Mutating a minibinder against a bacterial DUF3024 protein

Our target is a bacterial DUF3024 domain-containing protein, or possibly one domain of it. The site lies mostly on its β-strands and neighbouring loops, where hydrophobic side chains mix with polar and charged ones.

Target sequence: MQTIPDITDNETWIIRTTLRERYNQEVELQLADSEIRLRPSDRELSACPVWYWQWDGCHFVIFKTGDRNYRCQFFYKPYQQYGTGVYEYTDITECAVSLLQAQADHEAKERGDI

Starting minibinder, 72 residues: SRFEVDVDGYDIVRLSLRDENGEVIPDKAIYLALKEDENGEDSIQFELIADGQGLTDEQAVEILRKLIEASQ

A model of the two together, with the target as the first chain:
């Protein structure tokens, strides 16, 4: 079992900056604690820091799952959760940007624009 | 301070949200139901957001259990 390093100020700054640029305003970025299985077969849980925010009825989570390893999803209600098509990222900027783009694509599909 | 509950192949996980001072917020949590996908990797399948409702962990698990059963 690997020990997951604490989140860094740089990681948080990158996420916060990405959100500001996408939404053209400050977004409340919250930290959370989680315990998840890093591999489905693991009997032990791993403590993973989480970045969480919400925007216009959508909720976003980024899990730090290792040294520079990240997983992300967005969701609205039970049954309405989505990924980006990538299970795990090794770059926090790519993770945050892809997450926001996937959500924007989802909104466009719901409106019938694509 | 965290918990896990196995429900029909799902793991129920609580996200404990922190305030700006780094303290856990007692009435603010997100509960997730995770299931192993075809590659053996967990993905979030269901979620329940608790914000000021006074929802206990037991109540949240029961709600998620019902959602899981309804999706079968």
């Amino acid at each position: 079992m690997q020990t997951i390093p604490d989140i860094t100020d740089n990681e948080t700054w990158i996420i916060r900056t990405t959100l500001r640029e996408r939404y053209n305003q400050e977004v409340e970025l919250q930290l959370a604690d989680s315990e998840i299985r890093l591999r489905p077969s693991d009997r032990e849980l791993s403590a993973c820091p989480v970045w969480y925010w919400q925007w216009d009825g959508c909720h976003f989570v980024i899990f730090k799952t290792g040294d520079r390893n990240y997983r992300c999803q967005f969701f609205y209600k039970p049954y309405q959760q989505y990924g980006t098509g990538v299970y795990e990222y090794t770059d926090i900027t790519e993770c945050a940007v892809s997450l926001l783009q996937a959500q924007a694509d989802h909104e466009a599909k719901e409106r019938g624009d694509i | 301070s965290r918990f896990e509950v196995d429900v029909d192949g799902y793991d129920i996980v609580r996200l404990s949200l922190r305030d700006e001072n780094g303290e856990v917020i007692p009435d603010k949590a997100i509960y997730l139901a995770l299931k192993e996908d075809e590659n053996g990797e967990d993905s979030i399948q269901f979620e329940l957001i608790a914000d000021g409702q006074g929802l206990t962990d037991e109540q949240a698990v029961e709600i998620l259990r019902k959602l899981i059963e309804a999706s079968q």

All the structures and binding outcomes here come from computed models of the complex, and none is measured. Each step mutates the best design so far, which we call the parent.

Could Ser16→Tyr cost the binder some of its grip on the target? Yes, the predicted grip loosens. Ser16, in the binder's second strand, makes a backbone-to-backbone hydrogen bond with target Asp33. With tyrosine, the binder cannot be placed reliably. Tyrosine has the same backbone, so its bulky ring may be getting in the way of strand pairing.

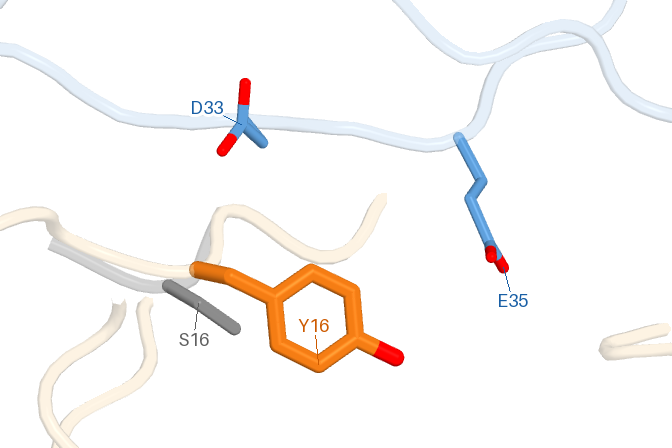
Ser16→Tyr near target Asp33 and Glu35, with the old side chain gray, the new one orange and target residues blue. Throughout, dashed lines are the polar contacts of just the one model drawn; the description keeps to bonds found in a majority of the models.

How would you describe the change in affinity from Leu17→Asn? Predicted affinity falls. Leu17, next along the strand, rests against target Gln30, Ala32 and Tyr52, whereas the variant has no dependable binding arrangement. A polar amide probably suits this largely nonpolar patch poorly.

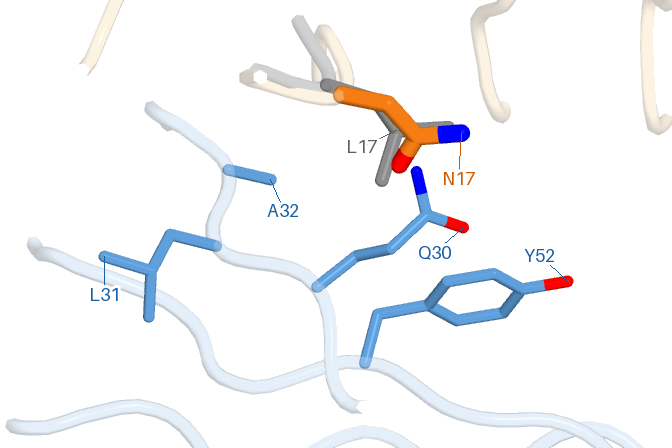
Leu17→Asn, laid onto the parent's pose, beside target Gln30, Ala32 and Tyr52.

What does Arg14→Glu/Leu15→Ala do to affinity? It lowers predicted affinity. In the parent's second strand, Arg14 only grazes target Asp33 and Ser34, while Leu15 nestles against Ser34, Val50 and Phe63. The variant's placement is uncertain. Lost hydrophobic bulk or repulsion from Asp33 could be responsible, and we cannot separate the two.

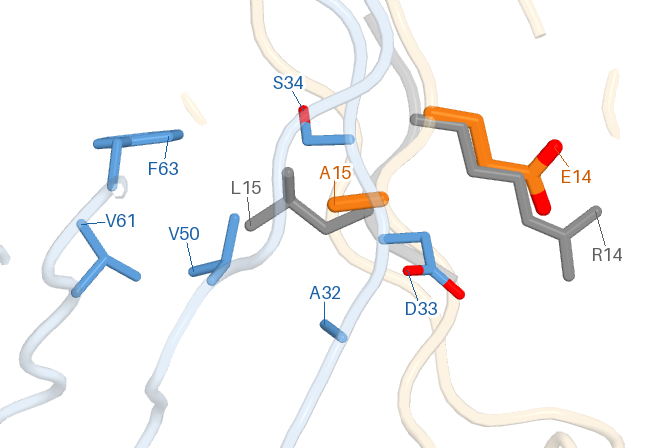
Arg14→Glu/Leu15→Ala near target Asp33, Ser34, Val50 and Phe63.

Could Glu41→His weaken the binder's hold? No, the modelled hold tightens, and this becomes the parent. Both side chains, in the fourth strand, lie against target Tyr87. Elsewhere, binder Glu47 gains a hydrogen bond to target Gln81, while binder Leu15 and Ile30 lose contact with target Ser34 and Phe75, respectively. Histidine's ring may suit its aromatic neighbour, but the contacts give no clear explanation.

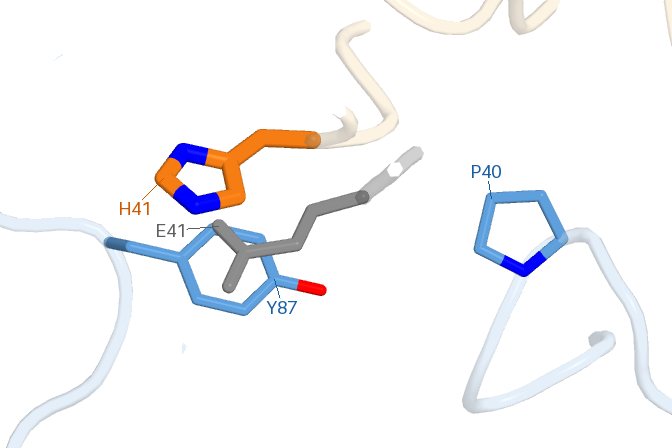
Glu41→His beside target Pro40 and Tyr87.

How does affinity change with Phe3→Leu? Predicted affinity drops. Phe3, in the binder's opening loop, only brushes target Glu35 and Leu45, and leucine makes no lasting contact. Although some contacts form elsewhere, binder Glu4 loses its salt bridge to target Arg37 and its packing against Leu45, and binder Val13 leaves target Ile36. Perhaps the ring positions its neighbours.

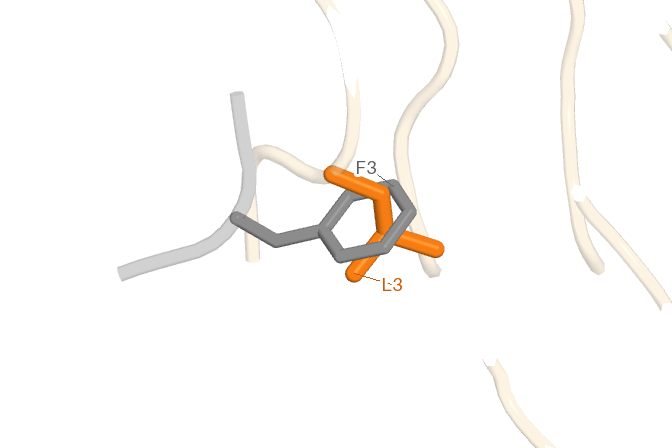
Phe3→Leu, with no target residue near enough to draw.

What does Phe3→Ser do to affinity? It lowers it sharply in the prediction. The loop's light touch on target Glu35 and Leu45 gives way to a complex that cannot be modelled with confidence. So large an effect from so marginal a contact suggests that phenylalanine supports the binder's own shape, which a small polar residue would do poorly.

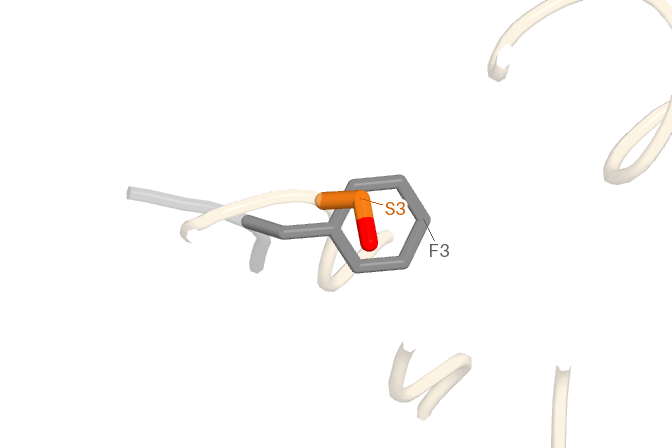
Phe3→Ser, with no target residue within drawing range.

Could Asp11→Gln cost the binder some grip? No, the predicted grip tightens, and we carry the mutation forward. Asp11, in the second strand, forms a salt bridge with target Arg37. Glutamine instead lies against Ile36 and Arg37 and hydrogen-bonds to the arginine's backbone. Binder Asp6 now forms a salt bridge with Arg37, so the design seems to gain a closer fit without giving up charge pairing.

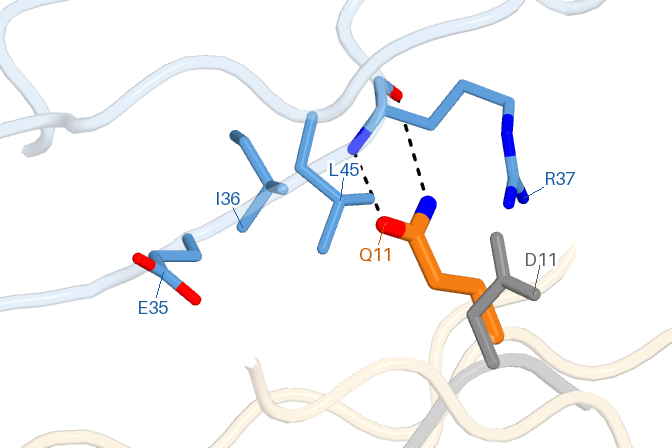
Asp11→Gln near target Glu35, Ile36, Arg37 and Leu45.

How would you describe the effect of Gln11→Ser? Predicted affinity falls steeply. Serine hardly reaches target Arg37, and glutamine's packing and hydrogen bond are gone. Binder Glu4 and Asp6 also lose their salt bridges to that arginine. Serine is probably too short to hold this region together.

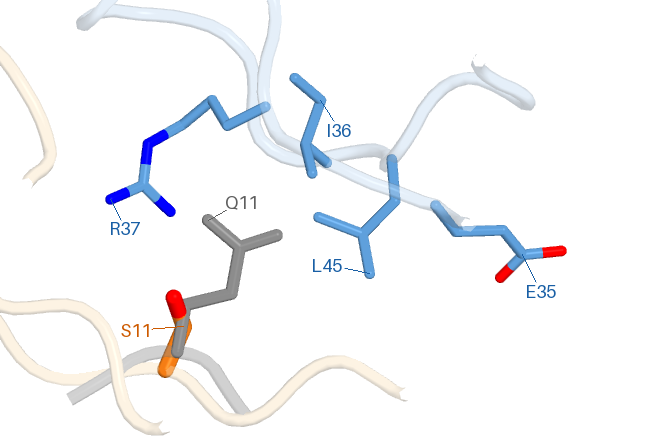
Gln11→Ser near target Glu35, Ile36, Arg37 and Leu45.

What does Ile44→Leu do to affinity? It lowers the computed affinity. Ile44, in the fourth strand, touches target Gln73, Phe75 and Gln81, and its backbone hydrogen-bonds to Gln73. Leucine keeps only the Gln81 contact, and binder Glu47 loses hydrogen bonds to target Lys77 and Gln81. The side chains are isomers, so where they branch is likely what matters.

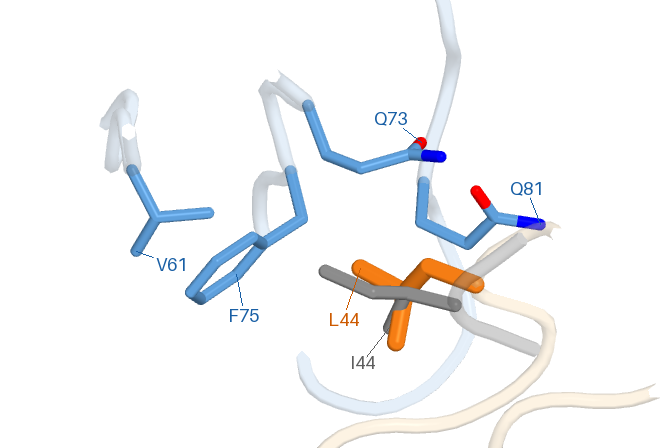
Ile44→Leu among target Val61, Gln73, Phe75 and Gln81.

Could Phe3→Asn loosen the binder's grip? Yes, it is predicted to. Asparagine lacks even phenylalanine's faint contact with target Glu35 and Leu45. Binder Asp6 loses its salt bridge to target Arg37, and binder Glu47 loses contacts with target Pro78 and Gln81. Again, the ring appears to act indirectly.

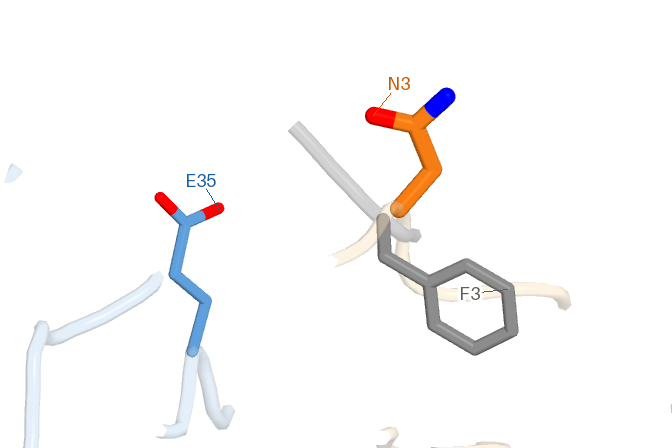
Phe3→Asn near target Glu35.

How does affinity respond to Leu17→Phe? Predicted affinity rises, giving us a new parent. Phenylalanine meets the same target residues as leucine, Gln30, Ala32 and Tyr52, but its broad ring may cover them better. Nearby, binder Arg18 gains a salt bridge to the target's Asp6, and binder Lys28 a hydrogen bond to target Gln30, though a few other contacts lapse.

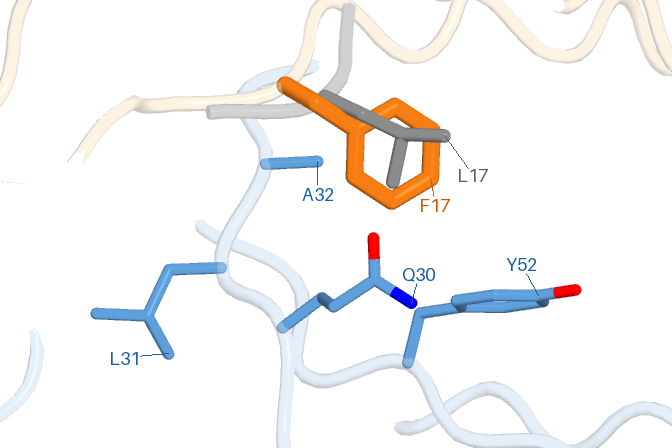
Leu17→Phe beside target Gln30, Ala32 and Tyr52.

What does Gln11→Glu do to affinity? It reduces predicted affinity. Glutamate forms a salt bridge with target Arg37 but gives up the packing against Ile36 and Arg37 and the bond to the backbone. It has glutamine's length without the amide's ability to donate a hydrogen bond, which is probably worth more here than another charge pair.

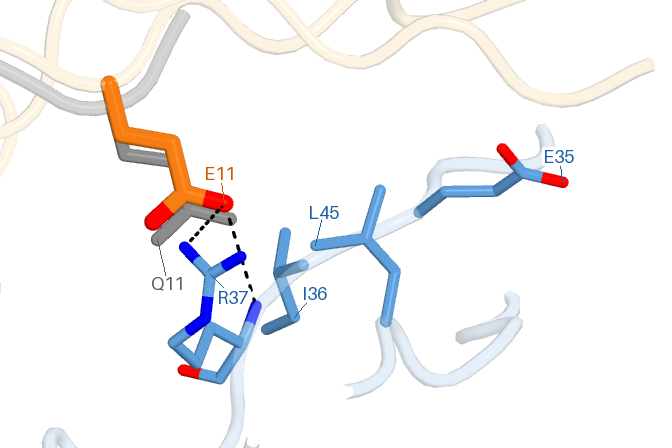
Gln11→Glu near target Glu35, Ile36, Arg37 and Leu45.

Could Lys28→Gln cost the binder some of its hold? Yes, the modelled hold weakens. Lys28, in the third strand, hydrogen-bonds to target Gln30, which the new glutamine merely skims. Glutamine can make hydrogen bonds too, so the difficulty may be its shorter reach.

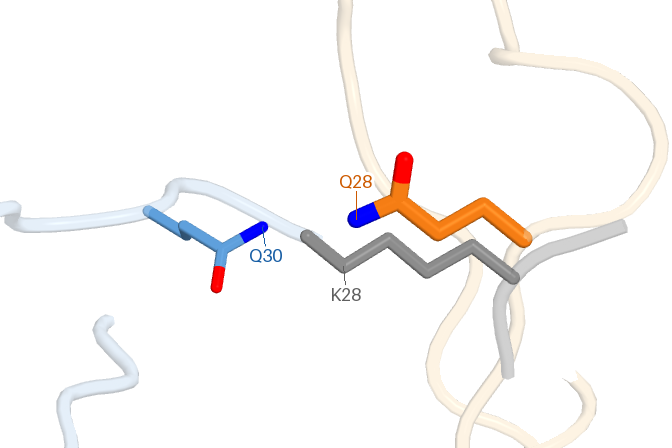
Lys28→Gln beside target Gln30.

How would you describe the change from Glu47→Ala? Predicted affinity holds steady, and we keep the parent. Glu47, in the fourth strand, leans on target Phe75 and hydrogen-bonds to Gln81. Alanine keeps the Phe75 contact and trades that bond for one between its backbone and that of target Pro78, while binder Ile49 picks up target Lys77. These changes may cancel out.

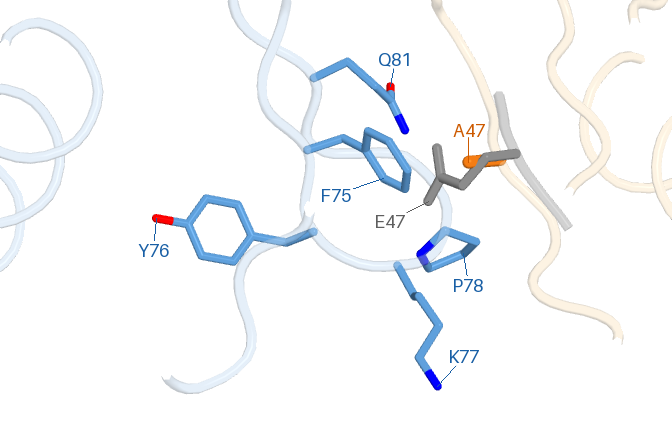
Glu47→Ala near target Phe75, Lys77, Pro78 and Gln81.

What does Phe17→Met do to affinity? It lowers predicted affinity greatly. Methionine still touches target Gln30, Ala32 and Tyr52, so the contacts alone do not explain the drop. A flexible chain may fit this patch less snugly than a rigid, flat ring.

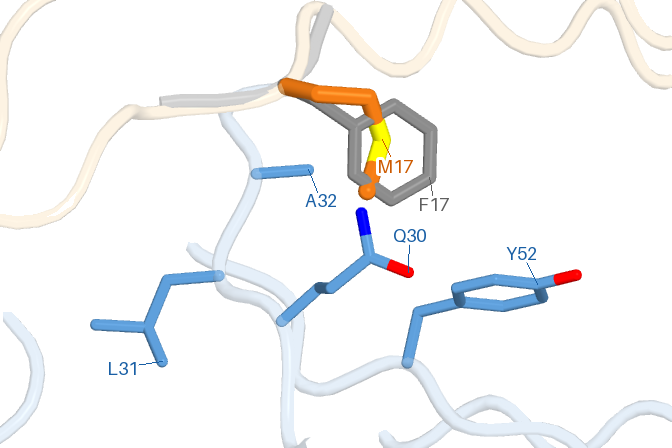
Phe17→Met beside target Gln30, Ala32 and Tyr52.

Could Leu15→Phe/Phe17→Leu weaken the grip? Yes, the predicted grip is far weaker. In the parent, Leu15 sits against target Val50 and Phe63, and Phe17 against Gln30, Ala32 and Tyr52. With the two swapped, no trustworthy docking emerges. We have seen leucine do less well at position 17, and a ring at 15 may add crowding, but that mutation is not tested alone.

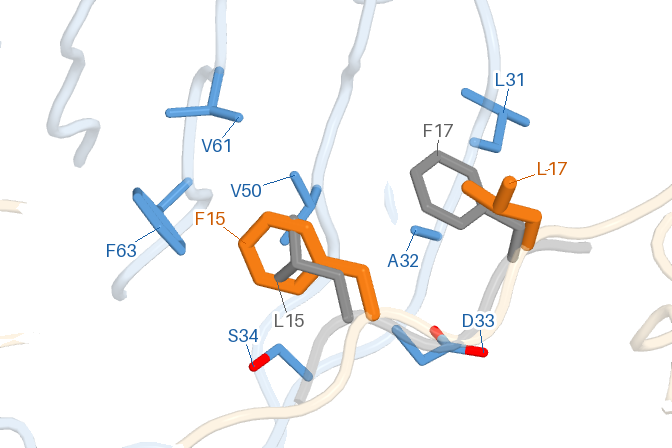
Leu15→Phe/Phe17→Leu near target Ala32, Ser34, Val50 and Phe63.

How does affinity change with Glu47→Gln? Predicted affinity stays about level, so the parent remains. Glutamine keeps the contact with target Phe75 and hydrogen-bonds to the backbones of Tyr76 and Gln80 in place of the bond to Gln81. Together with the alanine result, this suggests that position 47 needs no charge.

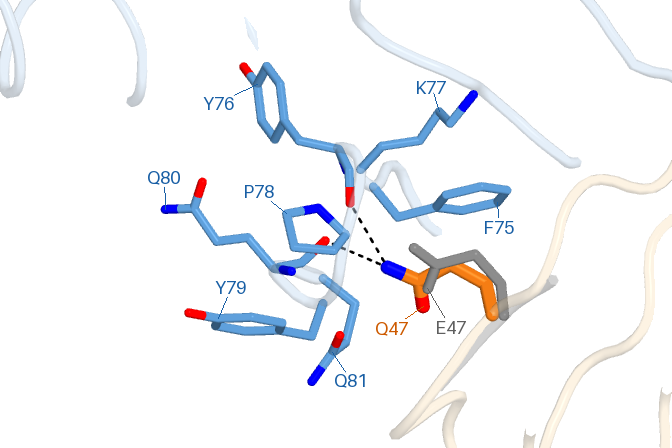
Glu47→Gln near target Phe75, Tyr76, Gln80 and Gln81.

What does Asp42→Tyr/Leu67→Glu do to affinity? It raises predicted affinity, and both mutations enter the parent. Asp42, in the fourth strand, has a salt bridge to target Arg71 and a hydrogen bond to Tyr87. Tyrosine instead spreads across the target loop of Leu38, Arg39 and Pro40, bonding to Tyr87 through its own backbone. In the binder's helix, Leu67's backbone bond to target Tyr79 disappears, and glutamate finds no stable partner. The loop packing is a plausible cause, but neither mutation is tested separately.

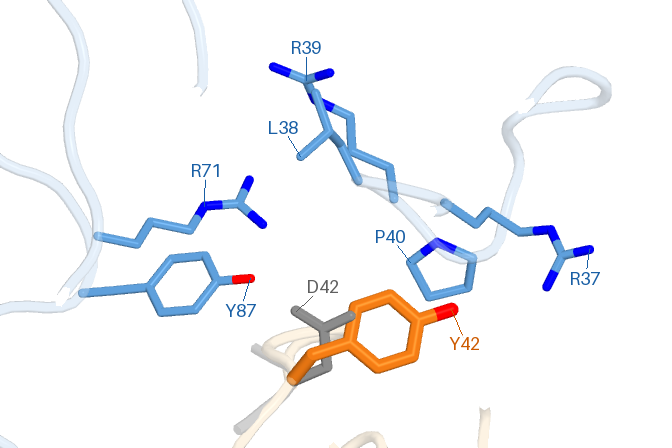
Asp42→Tyr near target Leu38, Arg39, Pro40, Arg71 and Tyr87.

Could Tyr42→Trp/Ser43→His cost the binder some grip? No, the predicted grip stays much as before, and the parent stands. Tryptophan keeps tyrosine's contacts and adds hydrogen bonds to the backbones of target Arg37 and Leu38. Either residue at binder position 43 only grazes target Gln73. The contacts do not tell us why the extra bonds bring no gain.

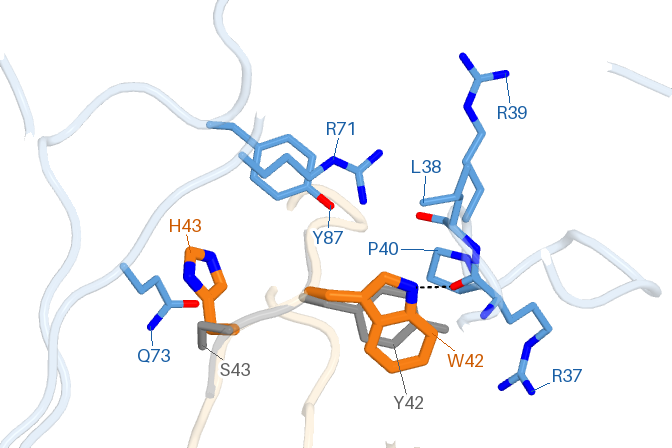
Tyr42→Trp/Ser43→His near target Arg37, Leu38, Pro40, Gln73 and Tyr87.

The best design of the series carries Asp11→Gln/Leu17→Phe/Glu41→His/Asp42→Tyr/Leu67→Glu and is predicted to bind far better than the start.

Its sequence: SRFEVDVDGYQIVRLSFRDENGEVIPDKAIYLALKEDENGHYSIQFELIADGQGLTDEQAVEILRKEIEASQ

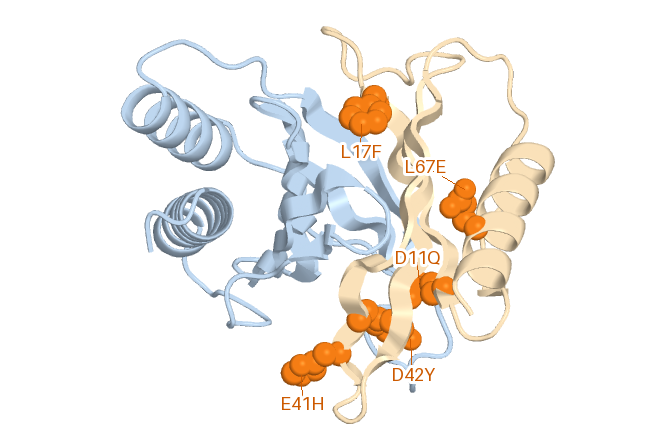
The whole final complex, with the target pale blue, the binder pale orange and side chains that differ from the start as orange spheres.

So what does this target want from a binder? The predictions favor a strand that pairs with the backbone of target Leu31 and Asp33 through binder Arg18 and Ser16. Along it, they favor an aromatic ring at 17 against target Tyr52, leucine at 15 against target Val50 and Phe63, and glutamine at 11 to reach the backbone of target Arg37. Binder Glu4 and Asp6 pair with that arginine's charge, and the long Lys28 reaches target Gln30.

On the binder's fourth strand, the predictions favor histidine at 41 by target Tyr87 and β-branched isoleucine at 44 by target Phe75. An aromatic residue at 42 appears to suit the target loop around Pro40, although that evidence comes from paired mutations. Position 47 accepts glutamate, glutamine or alanine.

The predictions argue against tyrosine at binder position 16, a polar or flexible replacement at 17, and a short or acidic residue at 11. They also favor leaving binder Phe3 alone: its side chain scarcely meets the target, yet every replacement tried is expected to weaken binding.